Substitutions in a minibinder against 7,8-dihydroneopterin aldolase

The target was 7,8-dihydroneopterin aldolase from Acidobacteriota.

Target sequence: MDQVILSGARLQARIGVTEQERAQPQELVVDVELAVDTREAARTDDLRFSIDYAAVWRKLESVAGLQPYALVETLAERIAAAILEEFPAEAVRVLVRKPGALRSERVDWAGVGITRRRGD

Starting binder sequence: SKIKKEVKKEAEKLFKEFAGGDKKAYKKMKKEGKKIVKKAMKNPKKVVKYQQELRRLFVEIAEELGIESEETLEYAKKSWKILRKLAKV

Predicted starting complex, target first:
């Protein structure tokens, strides 16, 4: 299945298991991959058959800002659900990265990756 | 079912609005669009496929009526909001 991809979306989210962590927004890096057939858009070169990248970005921003989250797993799940609700995609893959989570020069980020299909 | 009746009503209203008073375009959208919606009601697991079929119909009618791309996309988005009700789980 072809994919429409937003890679490296930088989102502000109040996230963490403690109230102190959630008091200030933190930057997360999110990738989303929407499973869609891209052949008709490519064949026609016509934006009317394409997924609106800006709309995808705005949805990510809306979900990240909606409420505080304790876990990156919760945020990823809410993003996946929102994408499947808003866009006619068969599935969505969501990667949420928390840069510097381990405070280690040998690890750039920790996070969660999920895949959700329509009807899962 | 209540959801299927709601989807039928909303889809027909949307087709009428998009046709903008053109009788020939409305008849075509009603005939072809109802077939697509009926398929989606019979097999909600394929709702994304049928949404793509509806999108093709909107583009075809837009070409006939000279409707701009932005308006065509807005109606395609509205049709997805209608069709996704069949696959809400």
């Amino acid at each position: 299945m072809d994919q429409v991809i937003l890679s490296g979306a930088r989102l502000q989210a109040r996230i963490g298991v403690t109230e102190q962590e959630r008091a200030q927004p933190q930057e997360l890096v999110v990738d989303v991959e929407l499973a869609v057939d891209t052949r008709e858009a490519a064949r026609t070169d016509d934006l009317r058959f394409s997924i609106d990248y800006a709309a995808v970005w705005r949805k990510l921003e809306s979900v990240a800002g909606l409420q505080p989250y304790a876990l990156v797993e919760t945020l990823a799940e809410r993003i996946a659900a929102a994408i499947l609700e808003e866009f006619p995609a068969e599935a969505v893959r969501v990667l949420v990265r928390k840069p510097g989570a381990l405070r280690s020069e040998r690890v750039d980020w920790a996070g969660v990756g999920i895949t959700r299909r329509r009807g899962d | 079912s209540k959801i299927k009746k709601e989807v039928k009503k909303e889809a027909e209203k949307l087709f009428k609005e998009f046709a903008g008073g053109d009788k020939k375009a409305y008849k075509k959208m009603k005939k072809e669009g109802k077939k697509i919606v009926k398929k989606a009601m019979k097999n909600p697991k394929k709702v994304v496929k049928y949404q793509q079929e509806l999108r093709r119909l909107f583009v075809e009618i837009a070409e006939e009526l000279g409707i701009e791309s932005e308006e065509t996309l807005e109606y395609a988005k509205k049709s997805w909001k209608i069709l996704r009700k069949l696959a809400k789980v």

All structures, and all verdicts on whether binding rose, fell or held steady, came from computation rather than measurement.

The first variant, V59T/E63K/K88R, was less likely to bind than the starting design, by the model. In the binder's third helix, E63 had formed a salt bridge with target R48, and lysine put a positive charge beside that arginine instead. T59 still lay against target R48 and F49, as valine had, and position 88 made no lasting contact with either side chain. Charge repulsion was the likeliest cause, although it was not tested alone.

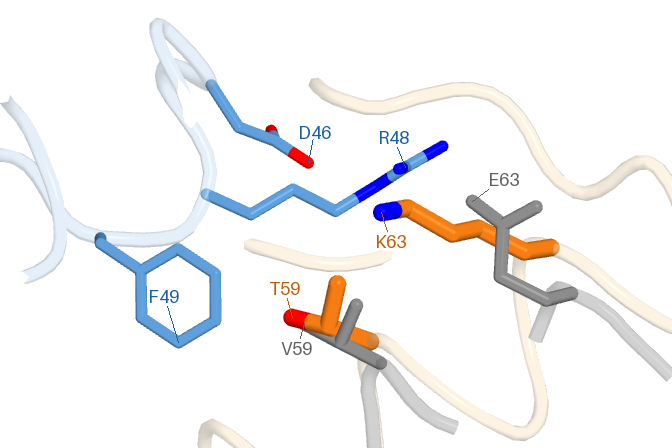
V59T and E63K near target D46, R48 and F49, with old side chains in gray, new ones in orange and target residues in blue. Dashes in these pictures mark polar contacts in a single prediction; some don't hold up in repeat predictions, and the text doesn't count them.

For R56F, also in the third helix, the predicted effect was negative. The arginine had rested against target E40 and F49 and paired with the charge of E40. Phenylalanine touched the same residues but could not form the salt bridge, and some contacts of the binder's fourth helix also disappeared. An aromatic ring next to F49 apparently did not make up for the lost charge pair.

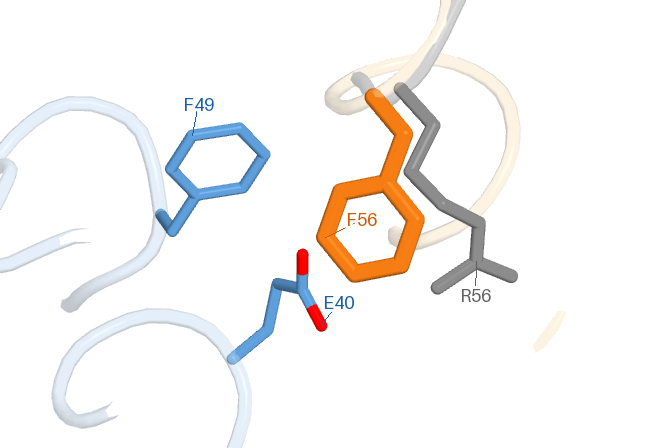
R56F beside target E40 and F49.

V48A/R56L/L73E was predicted to be severely damaging. The model could not place this binder reliably, so only the old contacts offered clues. Binder V48 had nestled against target P88, A89, E90 and R118, and alanine would fill less of that space. Leucine at 56 could not pair with target E40, while glutamate at 73 put a charge where leucine had met target L47 and R48.

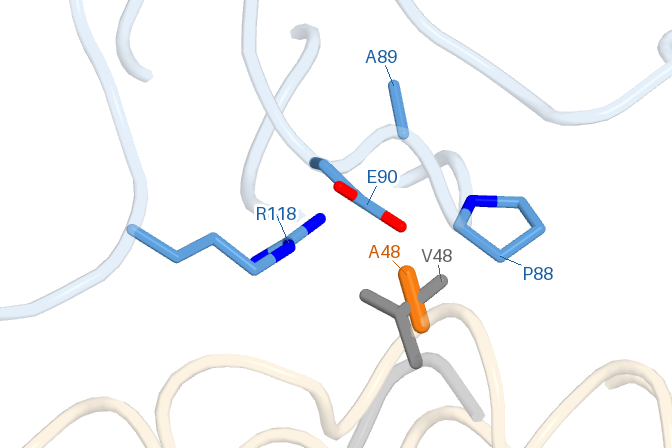
V48A with target P88, A89, E90 and R118.

Q51D was predicted to be tolerated, with little change either way. Both glutamine and aspartate at this third-helix position touched target P88, a contact that seemed to need no particular charge. A salt bridge between binder K77 and target D52 vanished without evident cost. With no gain, the starting sequence remained the best design so far.

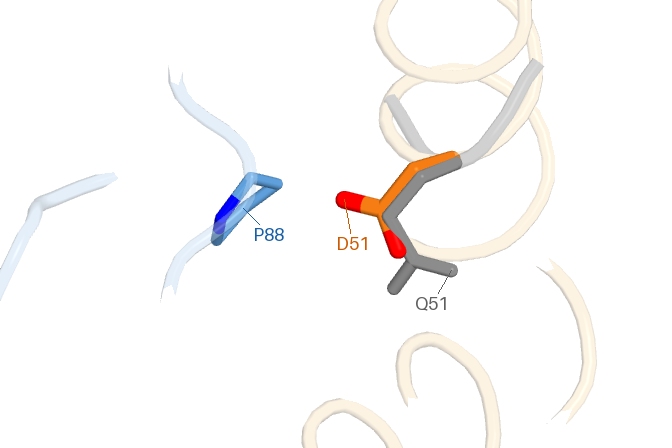
Q51D next to target P88.

Computed binding went down sharply with V48D/R56M/R84E, and no dependable complex emerged. Binder R84, in the fourth helix, had formed salt bridges with target E85 and E86, so a glutamate there would face its own charge. Aspartate at 48 would bring another negative charge near target P88 and E90, and methionine at 56 would give up the pairing with target E40. Any of these could have contributed.

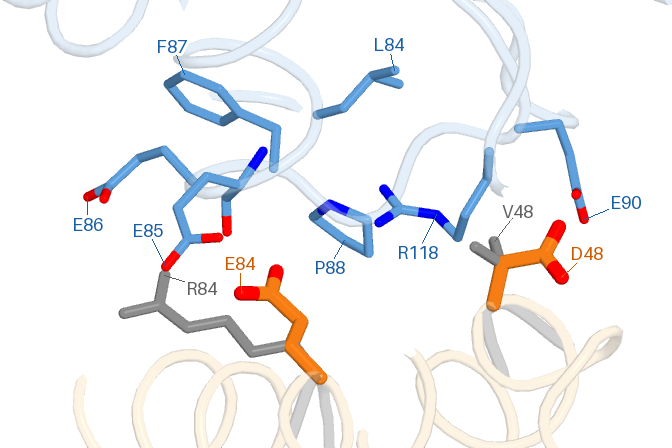
V48D and R84E laid onto the earlier design's pose, with target E85, E86, P88, E90 and R118.

The calculation strongly disfavored R55P and found no trustworthy binding arrangement. Binder R55 had donated a hydrogen bond to the backbone of target R48 while lying against F49. Proline cannot make that bond, and it also lacks the backbone NH that holds a helix together. It probably both removed an anchor and distorted the third helix.

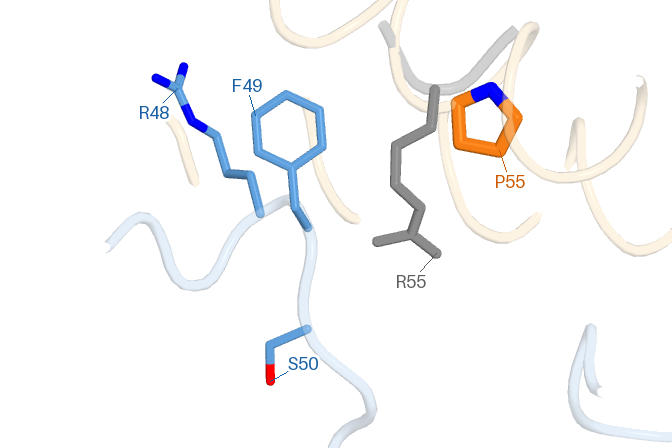
R55P laid onto the earlier design's pose, beside target R48, F49 and S50.

E63K/L73K/R84D made the binder far less likely to bind, by the model, and left its position uncertain. Judging from the starting complex, the lysines at 63 and 73 would both sit near the positive charge of target R48, and aspartate at 84 would face target E85 and E86. Like charges at separate parts of the interface offered a plausible explanation.

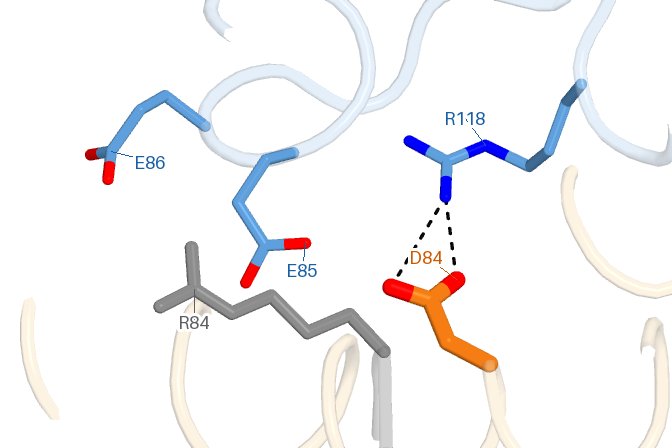
R84D near target E85, E86 and R118.

The predicted effect of Q52L/E63K/S69N was negative. Binder Q52 had only grazed target D37, whereas leucine reached E40 and F49. At position 69, asparagine added a hydrogen bond to target R48, which serine had simply touched. However, K63 hardly met R48, so the salt bridge there was gone, as was a hydrogen bond from binder W80 to the backbone of target E86. These losses may have outweighed the new contacts.

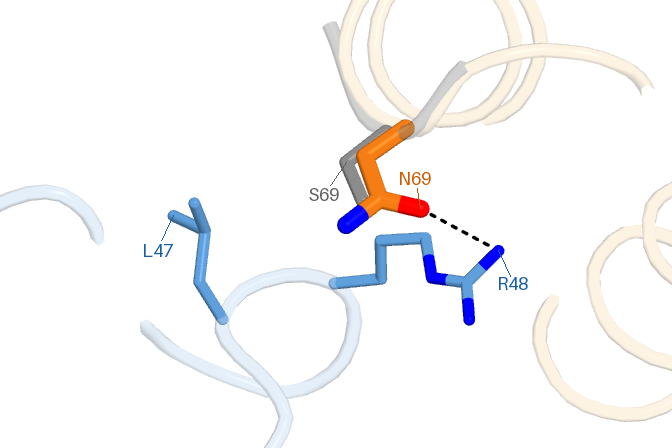
S69N beside target L47 and R48.

A62L/L73Q/R84Q was disfavored by the calculation. Binder A62 had been at the fringe of target R48, and the larger leucine found no steady partner. Q73 largely lost the contact that leucine had made with target L47 and R48. Q84 kept a hydrogen bond to the backbone of target E85 but not the salt bridges to E85 and E86. The interface thinned in several places, so no single substitution could be blamed.

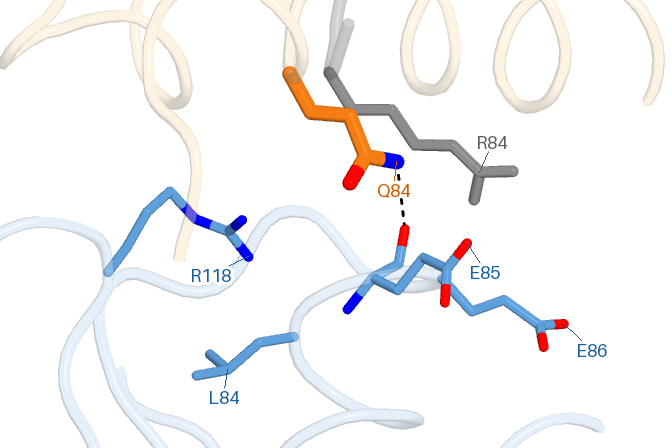
R84Q with target L84, E85, E86 and R118.

With A62D/L73E/K77L, computed binding fell steeply and the binder could not be docked with confidence. Acidic residues at 62 and 73 might have been expected to suit the nearby target R48. Yet L73 had supplied a nonpolar surface for both L47 and R48, which glutamate would replace poorly. L77 also ruled out the salt bridge to target D52, though Q51D had lost that bridge harmlessly.

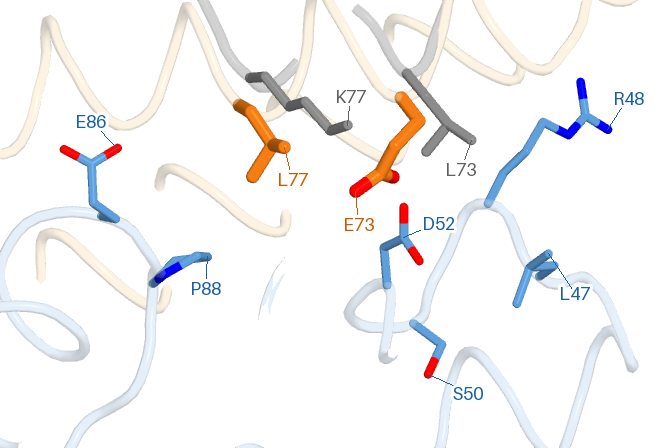
L73E and K77L near target L47, R48, D52 and E86.

R55K was predicted to be tolerated, ranking about level with the starting design. Lysine reproduced the arginine's hydrogen bond to the backbone of target R48 and its contact with F49, presumably because it too is long, flexible and positively tipped. Binder L73 slipped away from target L47, and binder K77 from target D52, with little consequence. The substitution was not carried forward.

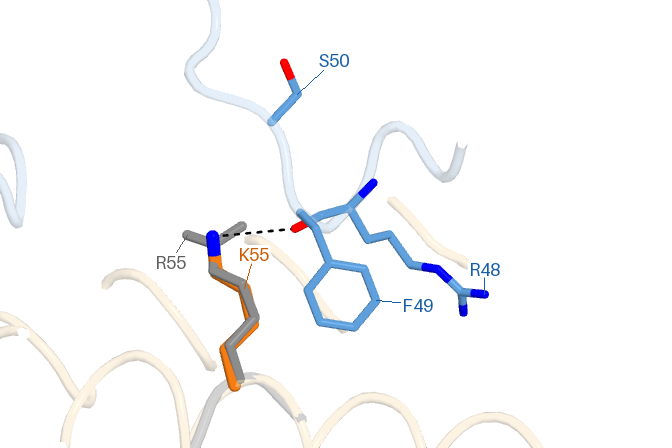
R55K beside target R48, F49 and S50.

Q52A/R55Y/L73Q had a strongly negative predicted effect, with no credible placement of the binder. Q52 had contributed little in the starting complex, which made the other substitutions likelier causes. Tyrosine put a rigid ring where flexible R55 had reached the backbone of target R48, and glutamine made position 73 polar beside target L47.

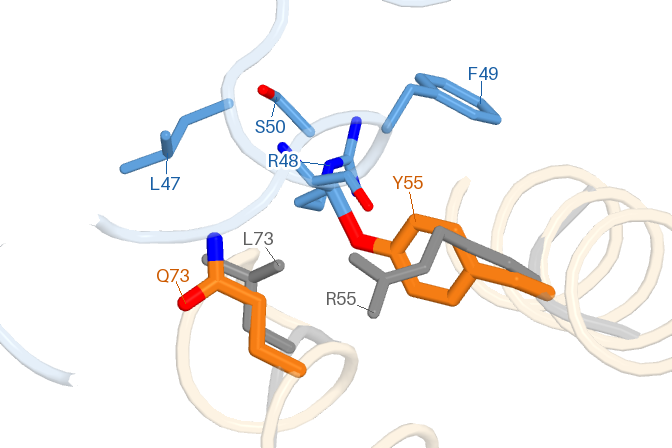
R55Y and L73Q with target L47, R48, F49 and S50.

The model rated Q52R/R56F/T72Q as much less likely to bind and did not settle on a complex. R56F had already been unfavorable alone, and an arginine at 52, near target D37, did not rescue it. Binder T72 had lain against target R48, where a longer glutamine may have fitted badly. Without a reliable structure, the further decline remained unexplained.

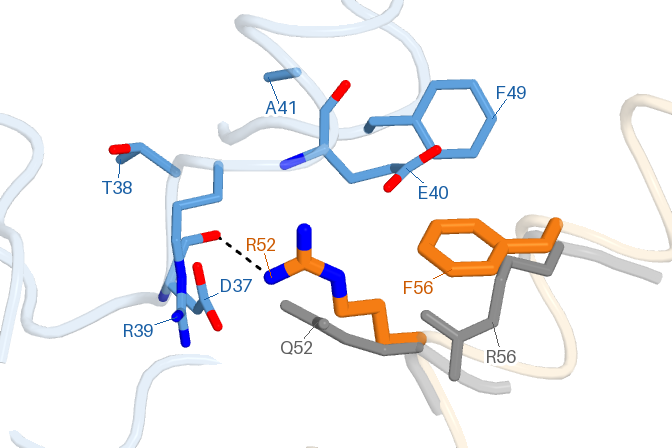
R56F and Q52R near target D37, E40 and F49.

Q51W left computed binding about where it had been. Tryptophan touched target P88 just as glutamine had, and its large ring gained no other partner. Binder R55 moved its hydrogen bond from the backbone of target R48 to that of F49. Together with Q51D, this suggested a permissive position with little to gain, and Q51 stayed.

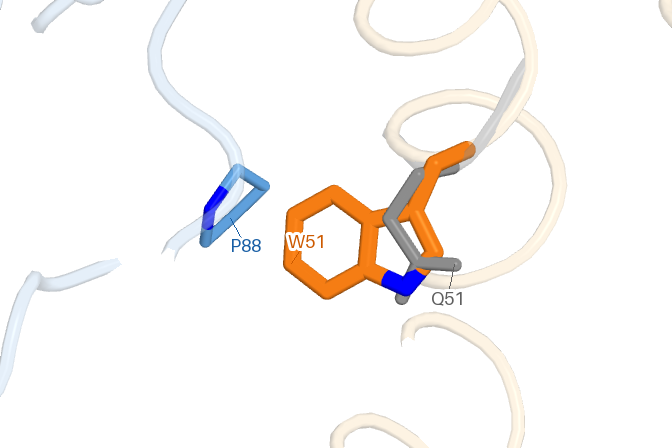
Q51W next to target P88.

R84N was predicted to be advantageous. The arginine's salt bridges to target E85 and E86 were lost, but asparagine kept the hydrogen bond to the E85 backbone and added bonds to the E85 side chain and target R118. Binder K77 switched its salt bridge from target D52 to E86, and binder W80 now leaned against E86 instead of bonding to its backbone. A short, neutral amide can both donate and accept hydrogen bonds, which may suit a patch of mixed charge. The longer glutamine, tried earlier alongside other substitutions, had not shown the bond to R118. R84N became the best design so far and the basis for the next variant.

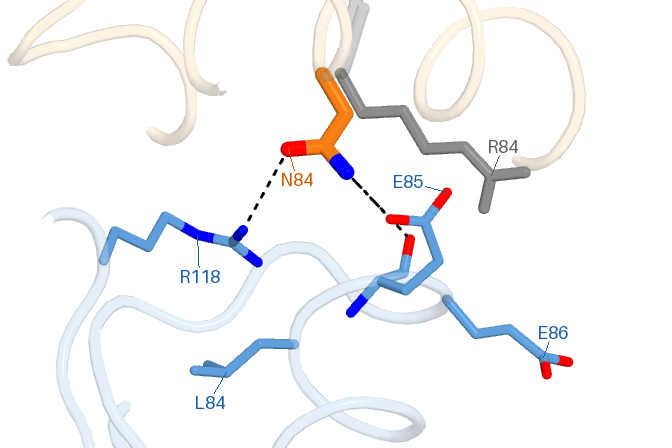
R84N with target L84, E85, E86 and R118.

Adding V48M/Q52K/W80Y sent computed binding down. M48 covered much the same target surface as valine, plus A89. K52 lost a hydrogen bond to target E40 that Q52 had made in the R84N design. Y80 exchanged the tryptophan's bond to the backbone of target E85 for bonds to R118 and the backbone of L84 and F87, while binder N84 let go of E85. The tyrosine's new bonds may have come at its neighbor's expense, but the substitutions were not separated.

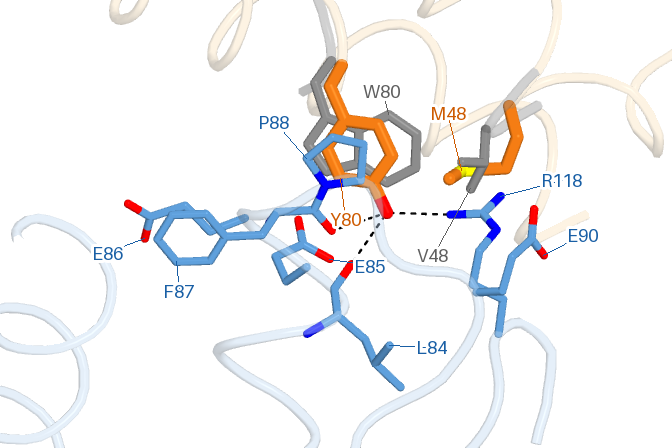
W80Y and V48M with target L84, E85, F87, P88, E90 and R118.

R55H was heavily disfavored relative to the R84N design. Histidine retained the hydrogen bond to the backbone of target R48 and the contact with F49, but lost the arginine's bond to the S50 backbone. Binder Q52 and R56 also loosened their hold on target E40. These changes only partly explained so large a drop. Since lysine had been tolerated, the shorter, mostly uncharged histidine perhaps lacked the reach or charge this site needed.

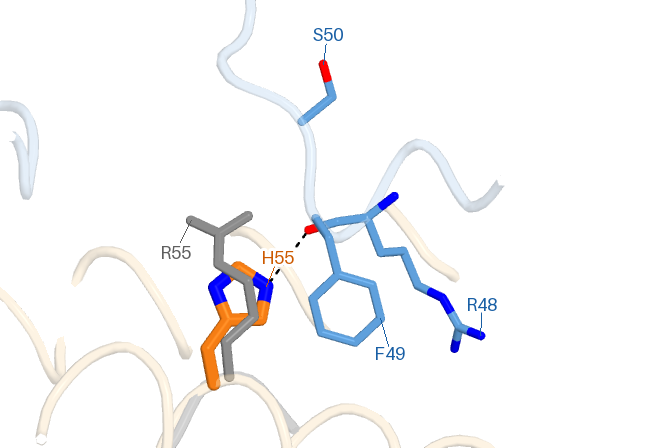
R55H beside target R48, F49 and S50.

For E63D/S69Q/A76L, the predicted effect was positive. D63 preserved the salt bridge with target R48 on a shorter side chain. In the fourth helix, Q69 reached target L47 as well as R48, and L76 met R48 where alanine had made no steady contact. Binder R55 also settled against R48, though it lost its bond to the S50 backbone. An arginine has a long nonpolar stem below its charged tip, and enclosing that stem while keeping the charge paired probably helped, although no one substitution could be credited. These substitutions joined R84N in the best design so far.

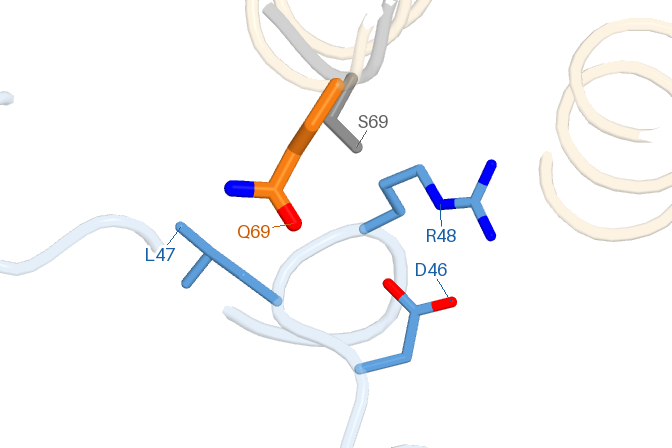
S69Q near target D46, L47 and R48.

On that background, R55Y/L76K/W80F was predicted to be highly damaging. Y55 kept the arginine's contacts with target R48 and F49, including the backbone hydrogen bond, but not its charge. K76 traded the leucine's contact with R48 for bonds to the backbone of target R48 and S50. F80 lay against the same residues as tryptophan but had no ring NH to offer the backbone of target E85. Binder Q51, V59 and L73 each lost contact with a target residue, suggesting a looser fit overall.

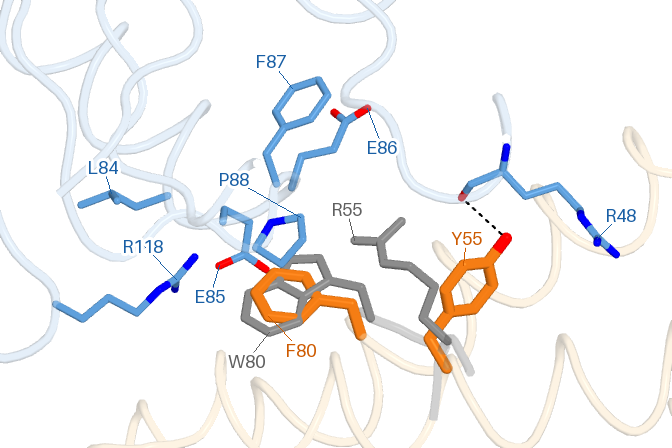
W80F and R55Y with target R48, E85, F87, P88 and R118.

The best design overall was E63D/S69Q/A76L/R84N. It had a confidently modelled interface and was predicted to bind far better than the starting design.

Final binder sequence: SKIKKEVKKEAEKLFKEFAGGDKKAYKKMKKEGKKIVKKAMKNPKKVVKYQQELRRLFVEIADELGIEQEETLEYLKKSWKILNKLAKV

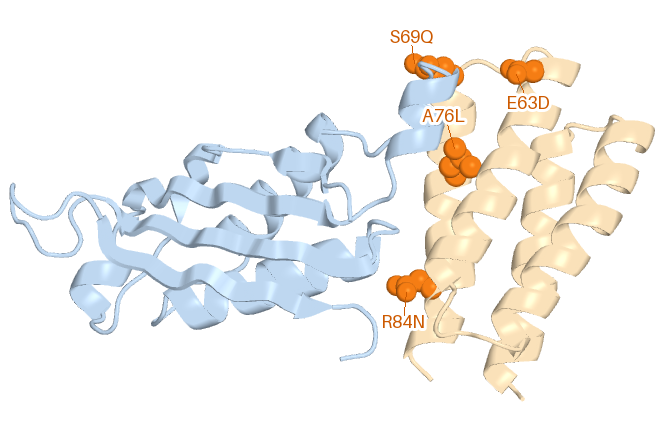
The final complex, with the target in pale blue, the binder in pale orange and side chains that differ from the start as orange spheres.

Around the target's L47, R48 and F49 loop, the predictions favored surrounding R48 with an acidic residue at binder position 63 and uncharged side chains, namely V59, Q69, T72, L73 and L76. Position 55 called for a long, positive residue, arginine or lysine, bonding to the loop's backbone. Arginine was preferred at 56, where it paired with target E40, alongside a hydrogen bond from binder Q52.

At the target patch spanning E85 to E90, together with R118, the predictions favored a compact nonpolar V48, a tryptophan at 80 offering both a broad surface and a backbone hydrogen bond, and an asparagine at 84 linking E85 and R118. Binder K88 also paired with target E85 in the final model. Position 51 accepted very different side chains.

The calculation argued most directly against proline or histidine at 55 and phenylalanine at 56, each tested alone. Variants with lysine at 63, a polar or charged residue at 73, tyrosine at 55, an acid at 84, or a replacement for V48 or W80 were also disfavored, but these always carried other substitutions, so they are less certain warnings.